# Shaping a nanobody against the microsporidian protein ECU09_1695

The target, ECU09_1695 from Microsporidia (possibly a single domain of it): MLPESVSNLYKDLRSVACRFKSPAFGSYFLGKVEDDFKDIKLKSCDGKDERAIERYLEEQGKLLDVLKRQTDIYNMFYDDSSWI

The starting nanobody: QVQLQESGGGLVQPGGSLRLSCAASGFTSTVIAMSWVRQAPGEGREWVSYIIARNGRKYYADSVKGRFTIARDNVKNTLYLLMDSLKSDDTAVYYCARLVVREDPDYNYTFSFVWGQGTQVTVSS

Predicted structure:
């Protein structure tokens, strides 16, 4: 069973990725968030490998910070008539 | 590096049809989206259609909905634009473009467009 900290971080990542107005960027980052979550289930043997979990939390926490900034920046200049 | 080459443009009468192709060759970064963009004489670029690489969802500009169809062939690494019911205001140079991403160290993402050279579509009597 994955720790609650992993599940909470995944939920936060998903939430921020879904905020992209651009379908292209949103699809890319949401796909990355989903793939990384599936990967940690496998690599951690469903939460049993504590070192894998720690690496995931550190790396995905950095990604969350990046996505928060990037969604604000990209959404500021996005409109429906532009591709980006 | 990846190179895009469009083909299939030409002269056609109003109401006619054309199929544009965009062949991709070379190494590519991760592809986010594949698209068609057009530029009429004396005007800026206007996006026409794109496909999201991950999920295949297709988007169209209002001016072409119902008349144009975007499609891809992953085996041939080729993007298509099927154009039906062509009008004179569809006259333009049509470019294919890819939005690609490279992840650099420290979670820095570099997004860029790779453009083809364009193919001329002319719709006139």
């Amino acid at each position: 069973m994955l720790p609650e900290s992993v599940s909470n971080l995944y939920k936060d990542l998903r939430s921020v990725a879904c905020r992209f107005k651009s379908p292209a960027f949103g699809s890319y980052f949401l796909g990355k968030v989903e793939d990384d979550f599936k990967d940690i289930k496998l690599k951690s043997c469903d939460g049993k490998d504590e070192r894998a979990i720690e690496r995931y939390l550190e790396e995905q926490g950095k990604l969350l910070d990046v996505l928060k900034r990037q969604t604000d920046i990209y959404n500021m200049f996005y409109d429906d008539s532009s591709w980006i | 590096q990846v190179q895009l080459q469009e083909s299939g443009g030409g002269l056609v009468q109003p109401g006619g049809s054309l199929r544009l192709s965009c062949a991709a060759s070379g190494f590519t970064s991760t592809v986010i989206a594949m698209s068609w963009v057009r530029q009429a004489p004396g005007e800026g670029r206007e996006w026409v259609s794109y496909i999201i690489a991950r999920n295949g969802r297709k988007y169209y500009a209002d001016s072409v909905k119902g008349r144009f169809t975007i499609a891809r062939d992953n085996v041939k690494n080729t993007l298509y634009l099927l154009m039906d019911s062509l009008k004179s205001d569809d006259t333009a140079v049509y470019y294919c473009a890819r939005l690609v991403v490279r992840e650099d160290p420290d979670y820095n993402y570099t997004f860029s467009f790779v453009w083809g050279q364009g193919t001329q579509v002319t719709v006139s009597s």

The site has two parts. Helices of the target present Phe25, Tyr28, Phe29 and Tyr74, with charged residues such as Lys32 and Asp35 nearby, while a loop at the end of the chain offers Trp83 and Ile84. The nanobody meets them with its three binding loops, CDR1 to CDR3, and some framework.

Residues are numbered sequentially along each chain, without an antibody scheme. All structures, and every call on whether a swap helps, hurts or leaves binding alone, are computed rather than measured. Each mutant is built on the running best and compared with it.

## 1. What does Phe111→Trp do in CDR3?

Predicted binding is weaker. Phe111 lies against the target's Phe25, Phe29 and Tyr74, and the larger tryptophan keeps the phenylalanines but loses Tyr74. New contacts elsewhere, including a hydrogen bond from binder Asn55 to target Ser27, apparently do not compensate. The starting design stays.

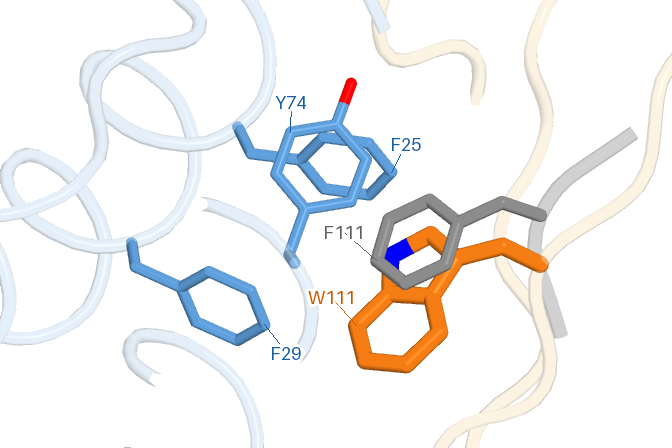
Phe111→Trp, with the old side chain in gray, the new one in orange and the target's Phe25, Phe29 and Tyr74 in blue. Here and below, any dashes link polar atoms that lie close in one sampled model; the text goes by what most predictions agree on, which may be fewer bonds.

## 2. How do Ser35→Asp, Arg54→Leu and Tyr109→Arg fare together?

This mutant is less likely to bind, by the model, and cannot be placed reliably on the target. In the running best, Ser35 touches target Trp83, Arg54 forms a salt bridge with target Asp35, and Tyr109 rests among the target's Tyr28, Phe29, Leu63 and Val66. The swaps remove a charge pair and bring charges to greasy surfaces, and any of them could be responsible.

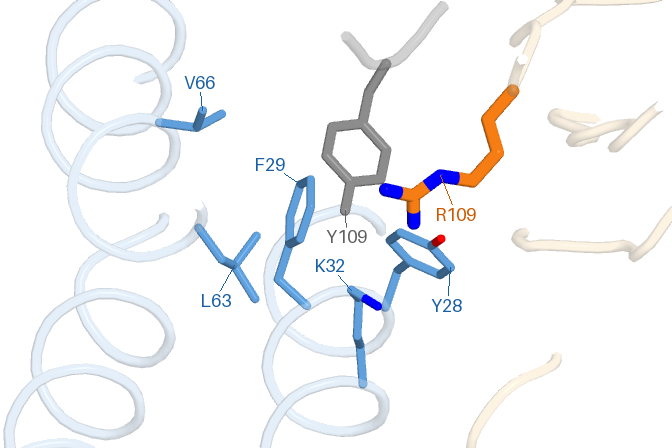
Tyr109→Arg, overlaid on the earlier design's pose, with target Tyr28, Phe29, Lys32, Leu63 and Val66.

## 3. What comes of Ala33→Val in CDR1?

Predicted binding is about the same. Alanine only grazes target Ala24, whereas valine sits against both Ala24 and Ile84. However, the binder's Trp47 loses its hydrogen bond to the backbone of target Ser81, which may cancel the gain. The swap is not kept.

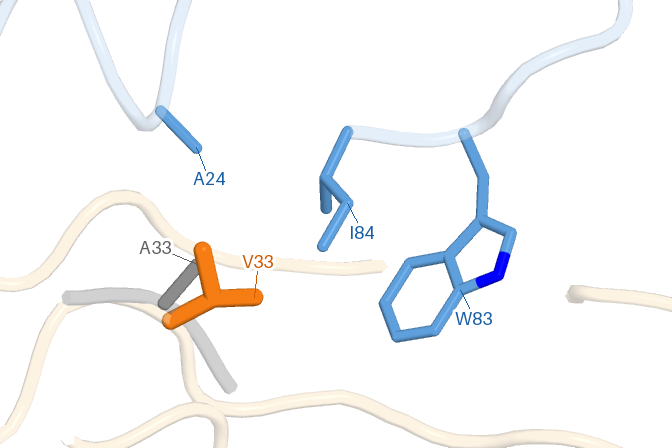
Ala33→Val beside target Ala24, Trp83 and Ile84.

## 4. What about Arg54→Asp, Tyr107→Lys and Phe111→His?

The mutant is predicted to bind far more weakly, and no trustworthy complex emerges. Aspartate at 54 would face target Asp35 with a like charge. Lysine removes the ring that lay along target Glu59 and Lys62, and histidine offers a more polar surface to the aromatic cluster around target Phe25. All are plausible costs, but they cannot be separated here.

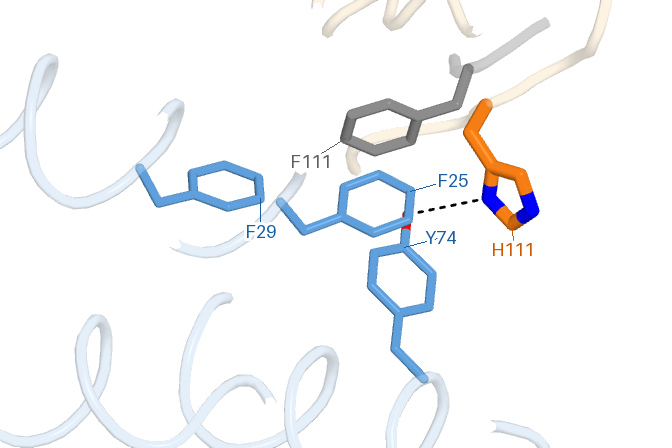
Phe111→His with the target's Phe25, Phe29 and Tyr74.

## 5. Does Phe113→Ile make a difference?

Predicted binding is stronger, and this becomes the running best. Isoleucine touches the same target residues as phenylalanine, Trp83 and Ile84, so the new contacts lie elsewhere. Binder Ala97 meets target Trp83, binder Trp47 hydrogen-bonds to the backbone of target Asp80, and binder Glu103 forms a salt bridge with target Lys32. A more compact side chain in this part of CDR3 may let the target's tail settle closer.

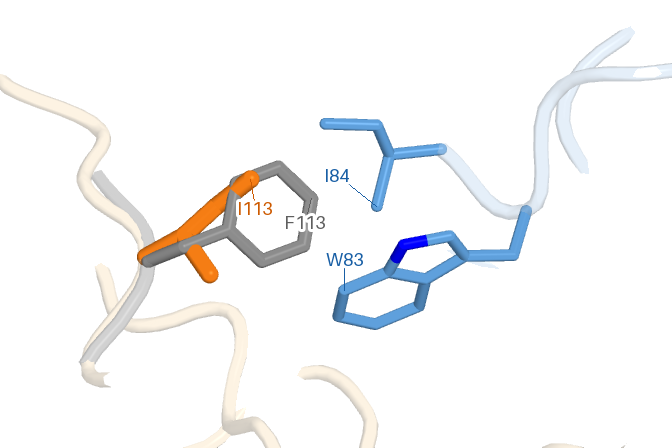
Phe113→Ile next to target Trp83 and Ile84.

## 6. What happens with Asn55→Asp, Val100→Ile and Phe111→Trp?

By the model, this mutant is more likely to bind, and all three swaps carry forward. Position 55 still only brushes target Ser27, and position 100 has no consistent partner before or after. Position 111 keeps target Phe25 and trades Phe29 for Ile84, now spanning helix and tail. Binder Ile32 also gains target Phe25, and binder Tyr109 gains target Val66.

Phe111→Trp alone was unfavorable in the starting design. Its value may depend on the surrounding sequence, though this mutant cannot assign credit to any one swap.

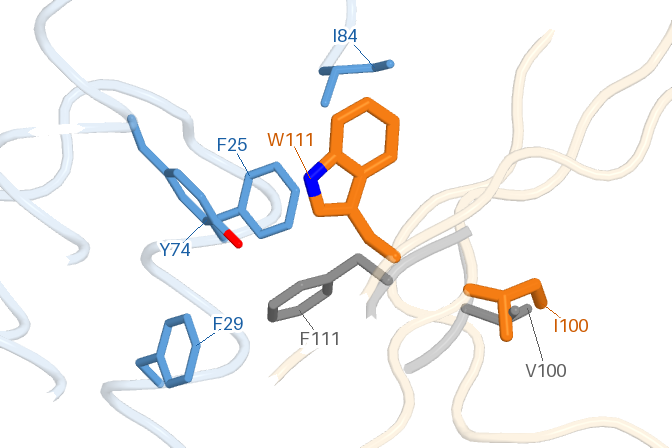
Phe111→Trp and Val100→Ile, with target Phe25, Phe29, Tyr74 and Ile84.

## 7. How does Ala53→Ser play out in CDR2?

The nanobody is predicted to bind more tightly, so Ser53 joins the running best. Neither alanine nor serine makes lasting contact with the target, and the contacts do not explain the gain. The added hydroxyl might influence the loop's shape beside binder Arg54.

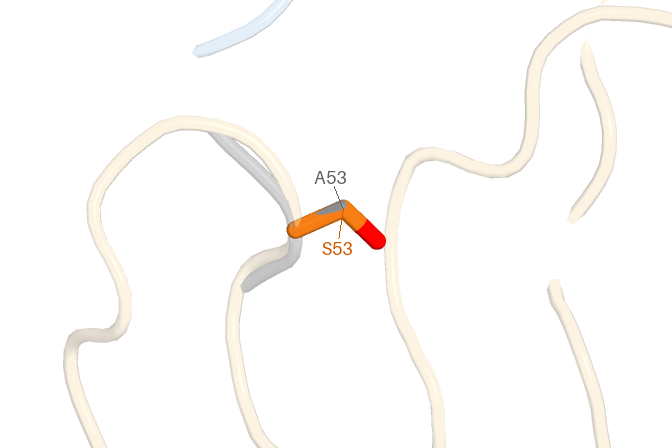
Ala53→Ser, with no target residue near enough to draw.

## 8. Where do Ile52→Met, Arg54→Tyr and Ala97→Ile lead?

Predicted binding is far weaker, with no dependable bound arrangement. Ile52 had covered target Pro23 and Ala24, Arg54 had paired with target Asp35, and Ala97 had fitted against target Trp83. Tyrosine cannot supply the salt bridge, isoleucine may crowd Trp83, and methionine is more flexible than the residue it replaces. Which matters most is unresolved.

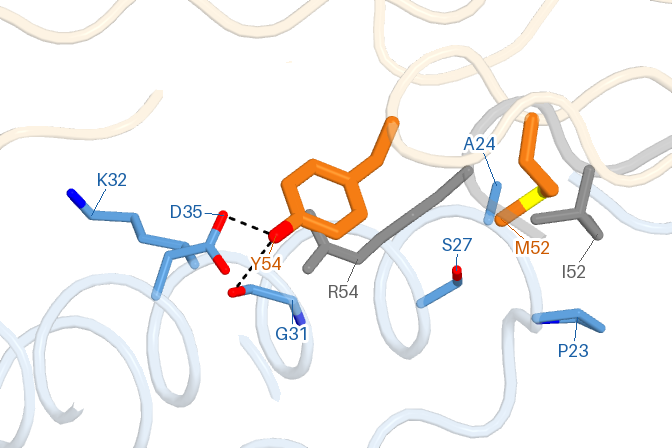
Arg54→Tyr and Ile52→Met near target Pro23, Ala24, Ser27, Gly31, Lys32 and Asp35.

## 9. What is the effect of Ile113→Met?

The model makes this mutant much less likely to bind. Methionine holds on to target Ile84 but lets go of Trp83, and binder Ala97 loses Trp83 too. Phenylalanine, isoleucine and methionine are all hydrophobic, so shape probably decides among them, with compact, branched isoleucine suiting the tail best.

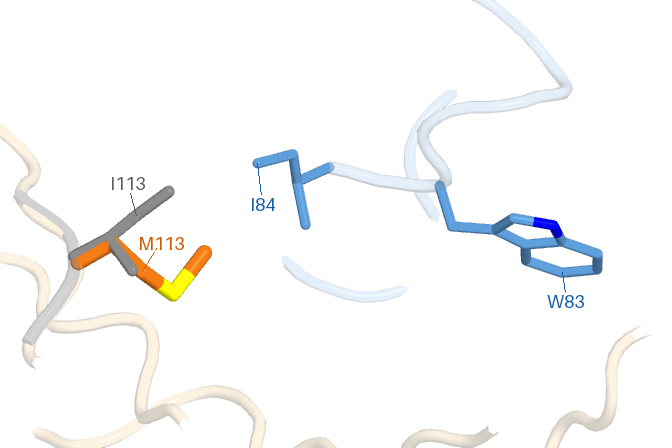
Ile113→Met beside the target's Trp83 and Ile84.

## 10. How does the interface respond to Leu99→Asp?

Predicted binding becomes far weaker, and the nanobody finds no convincing placement. Leu99, in CDR3, touches the target's Phe25, Trp83 and Ile84, linking both parts of the site. Burying a carboxylate there would mean stripping away its water with no opposite charge in return, a likely reason for the loss.

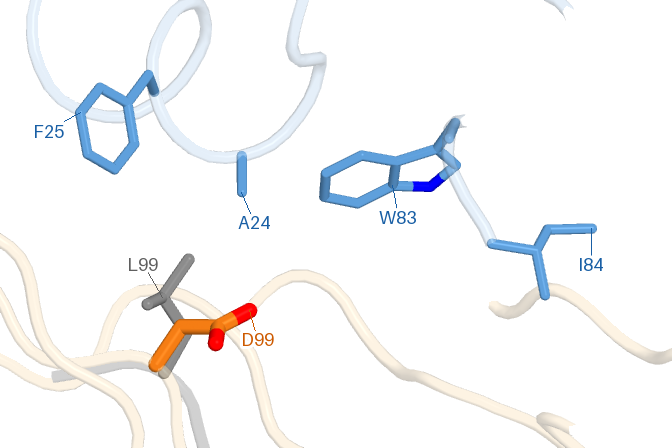
Leu99→Asp among target Ala24, Phe25, Trp83 and Ile84.

## 11. And Leu99→Tyr?

This mutant is also predicted to bind far more weakly. Tyrosine keeps target Phe25 and Ile84 and adds Ala24, but it gives up Trp83, and the nanobody shifts on the target. Some contacts form elsewhere while others break, including binder Thr30 with target Tyr28 and binder Ala33 with target Trp83. The ring seems too bulky for the space leucine fills.

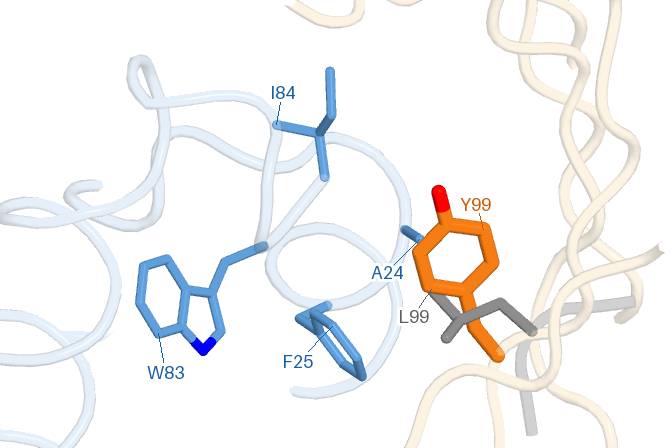
Leu99→Tyr with target Ala24, Phe25, Trp83 and Ile84.

## 12. What do Arg54→Ile, Arg57→Ser and Arg98→Ser do?

They leave predicted binding weaker. Ile54 touches target Ser27 in place of Gly31, and the salt bridge to target Asp35 is gone. Position 57 loses its faint contact with target Pro23 and Ser27, while position 98 still just skims target Trp83. The missing bridge is the most visible suspect, although three positive charges disappear at once.

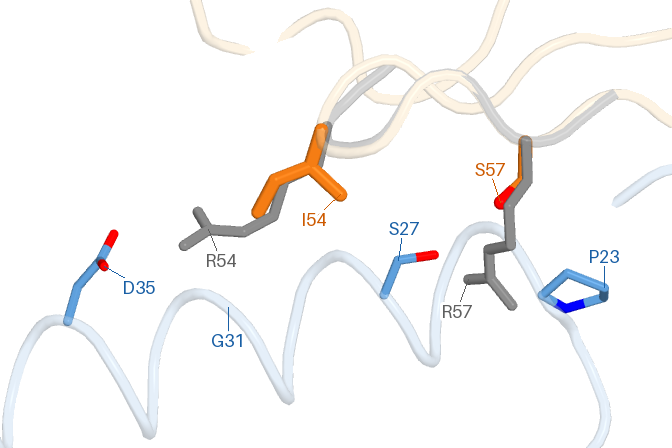
Arg54→Ile and Arg57→Ser near target Pro23, Ser27, Gly31 and Asp35.

## 13. How does Leu99→Glu compare?

It is far less likely to bind, by the model, and yields no reliable complex. Glutamate reaches farther than aspartate but brings the same charge to the target's Phe25, Trp83 and Ile84. The extra length apparently does not relieve the mismatch with these nonpolar side chains.

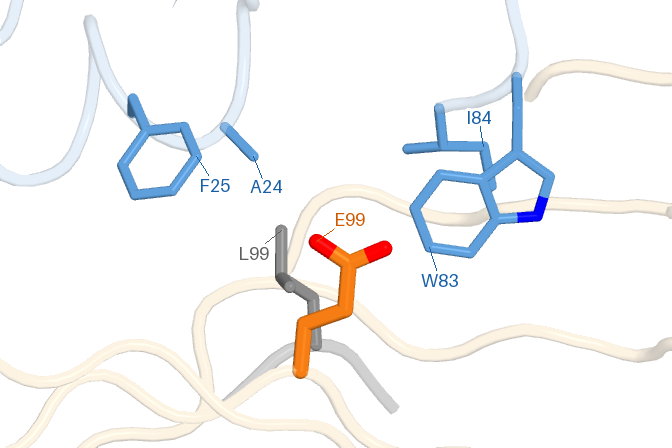
Leu99→Glu beside target Ala24, Phe25, Trp83 and Ile84.

## 14. What does the reversal Trp111→Phe bring?

Predicted binding is weaker, so tryptophan stays. Phenylalanine returns to the target's Phe25, Phe29 and Tyr74 but leaves Ile84. The binder also loses the Trp47 hydrogen bond to target Ser81, along with the contacts of Thr30 with target Tyr28 and Val101 with target Phe25.

This single swap shows that tryptophan is favored here, the opposite of mutant 1. The preference therefore depends on the other swaps made since, perhaps the nearby Ile113.

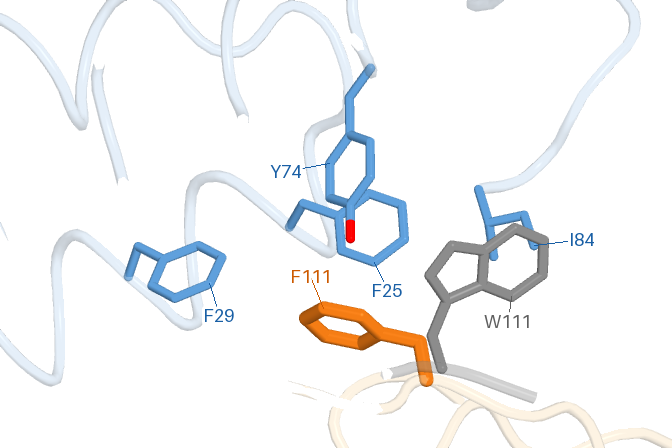
Trp111→Phe with the target's Phe25, Phe29, Tyr74 and Ile84.

## 15. What follows from Ile32→Tyr in CDR1?

The mutant is predicted to bind much more weakly, and its position on the target is uncertain. Ile32 nestles against the target's Ala24, Phe25 and Tyr28. A long, rigid tyrosine probably cannot fit so close to the helix without pushing the loop away.

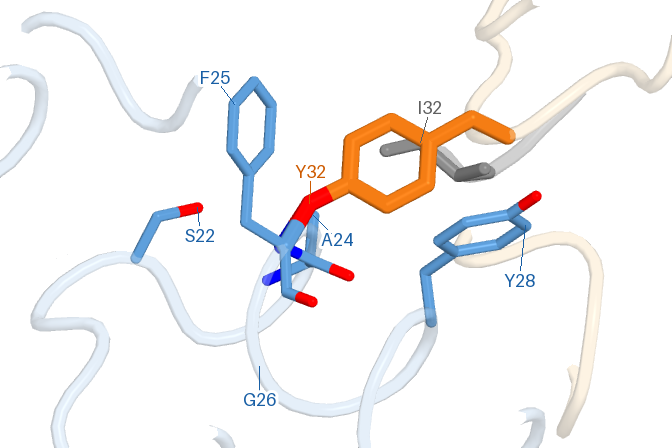
Ile32→Tyr near target Ser22, Ala24, Phe25, Gly26 and Tyr28.

## 16. How does Leu99→Ile fare?

Predicted binding is far weaker. Isoleucine retains target Trp83 and Ile84 but no longer reaches Phe25. Binder Ala33 also loses target Trp83, and binder Trp47 loses target Ser82. Isoleucine matches leucine in size but branches closer to the backbone, which suggests that this position needs a particular shape as well as a greasy side chain.

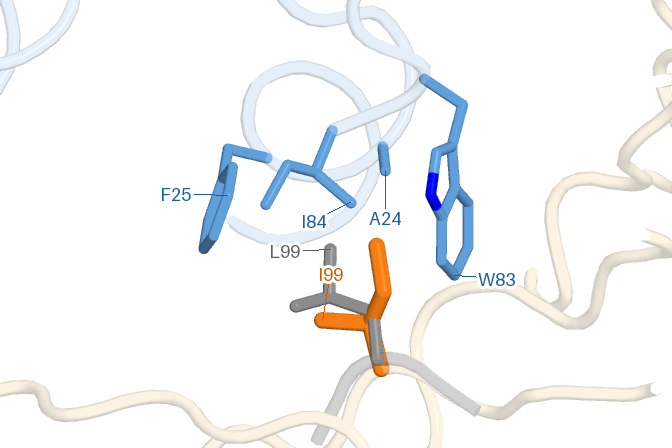
Leu99→Ile among target Ala24, Phe25, Trp83 and Ile84.

## What this target wants from a binder

The best design overall is mutant 7, carrying Ala53→Ser, Asn55→Asp, Val100→Ile, Phe111→Trp and Phe113→Ile. Its predicted binding is far stronger than the starting design's, and its interface is modelled with moderate confidence.

Its sequence: QVQLQESGGGLVQPGGSLRLSCAASGFTSTVIAMSWVRQAPGEGREWVSYIISRDGRKYYADSVKGRFTIARDNVKNTLYLLMDSLKSDDTAVYYCARLIVREDPDYNYTWSIVWGQGTQVTVSS

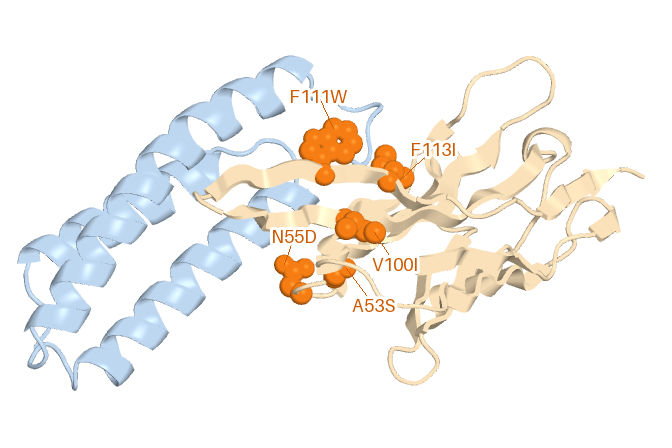
The whole final complex, with the target in pale blue, the binder in pale orange and side chains that differ from the start as orange spheres.

The predictions favor a closely fitted hydrophobic surface that joins the target's Phe25 to its Trp83 and Ile84. Binder Leu99 touches all three and outperforms every replacement tried. Branched Ile113 suits the tail, and Trp111 is preferred once the other retained swaps are present.

Around this core, binder Ile32 and Tyr109 cover the aromatic helix face, Tyr107 lies along the helix bearing target Leu63 and Val66, and Trp47, Tyr50 and small Ala97 gather around target Trp83. Binder Arg54 supplies a positive partner for target Asp35. Every mutant lacking it has weaker predicted binding, though each carries other swaps too. Serine is favored over alanine at binder position 53, despite having no lasting target contact.

The predictions argue against negative charge or altered shape at binder position 99, a bulky ring at 32 and methionine at 113. They favor nonpolar side chains that fit well enough to hold the target's helix and tail at the same time.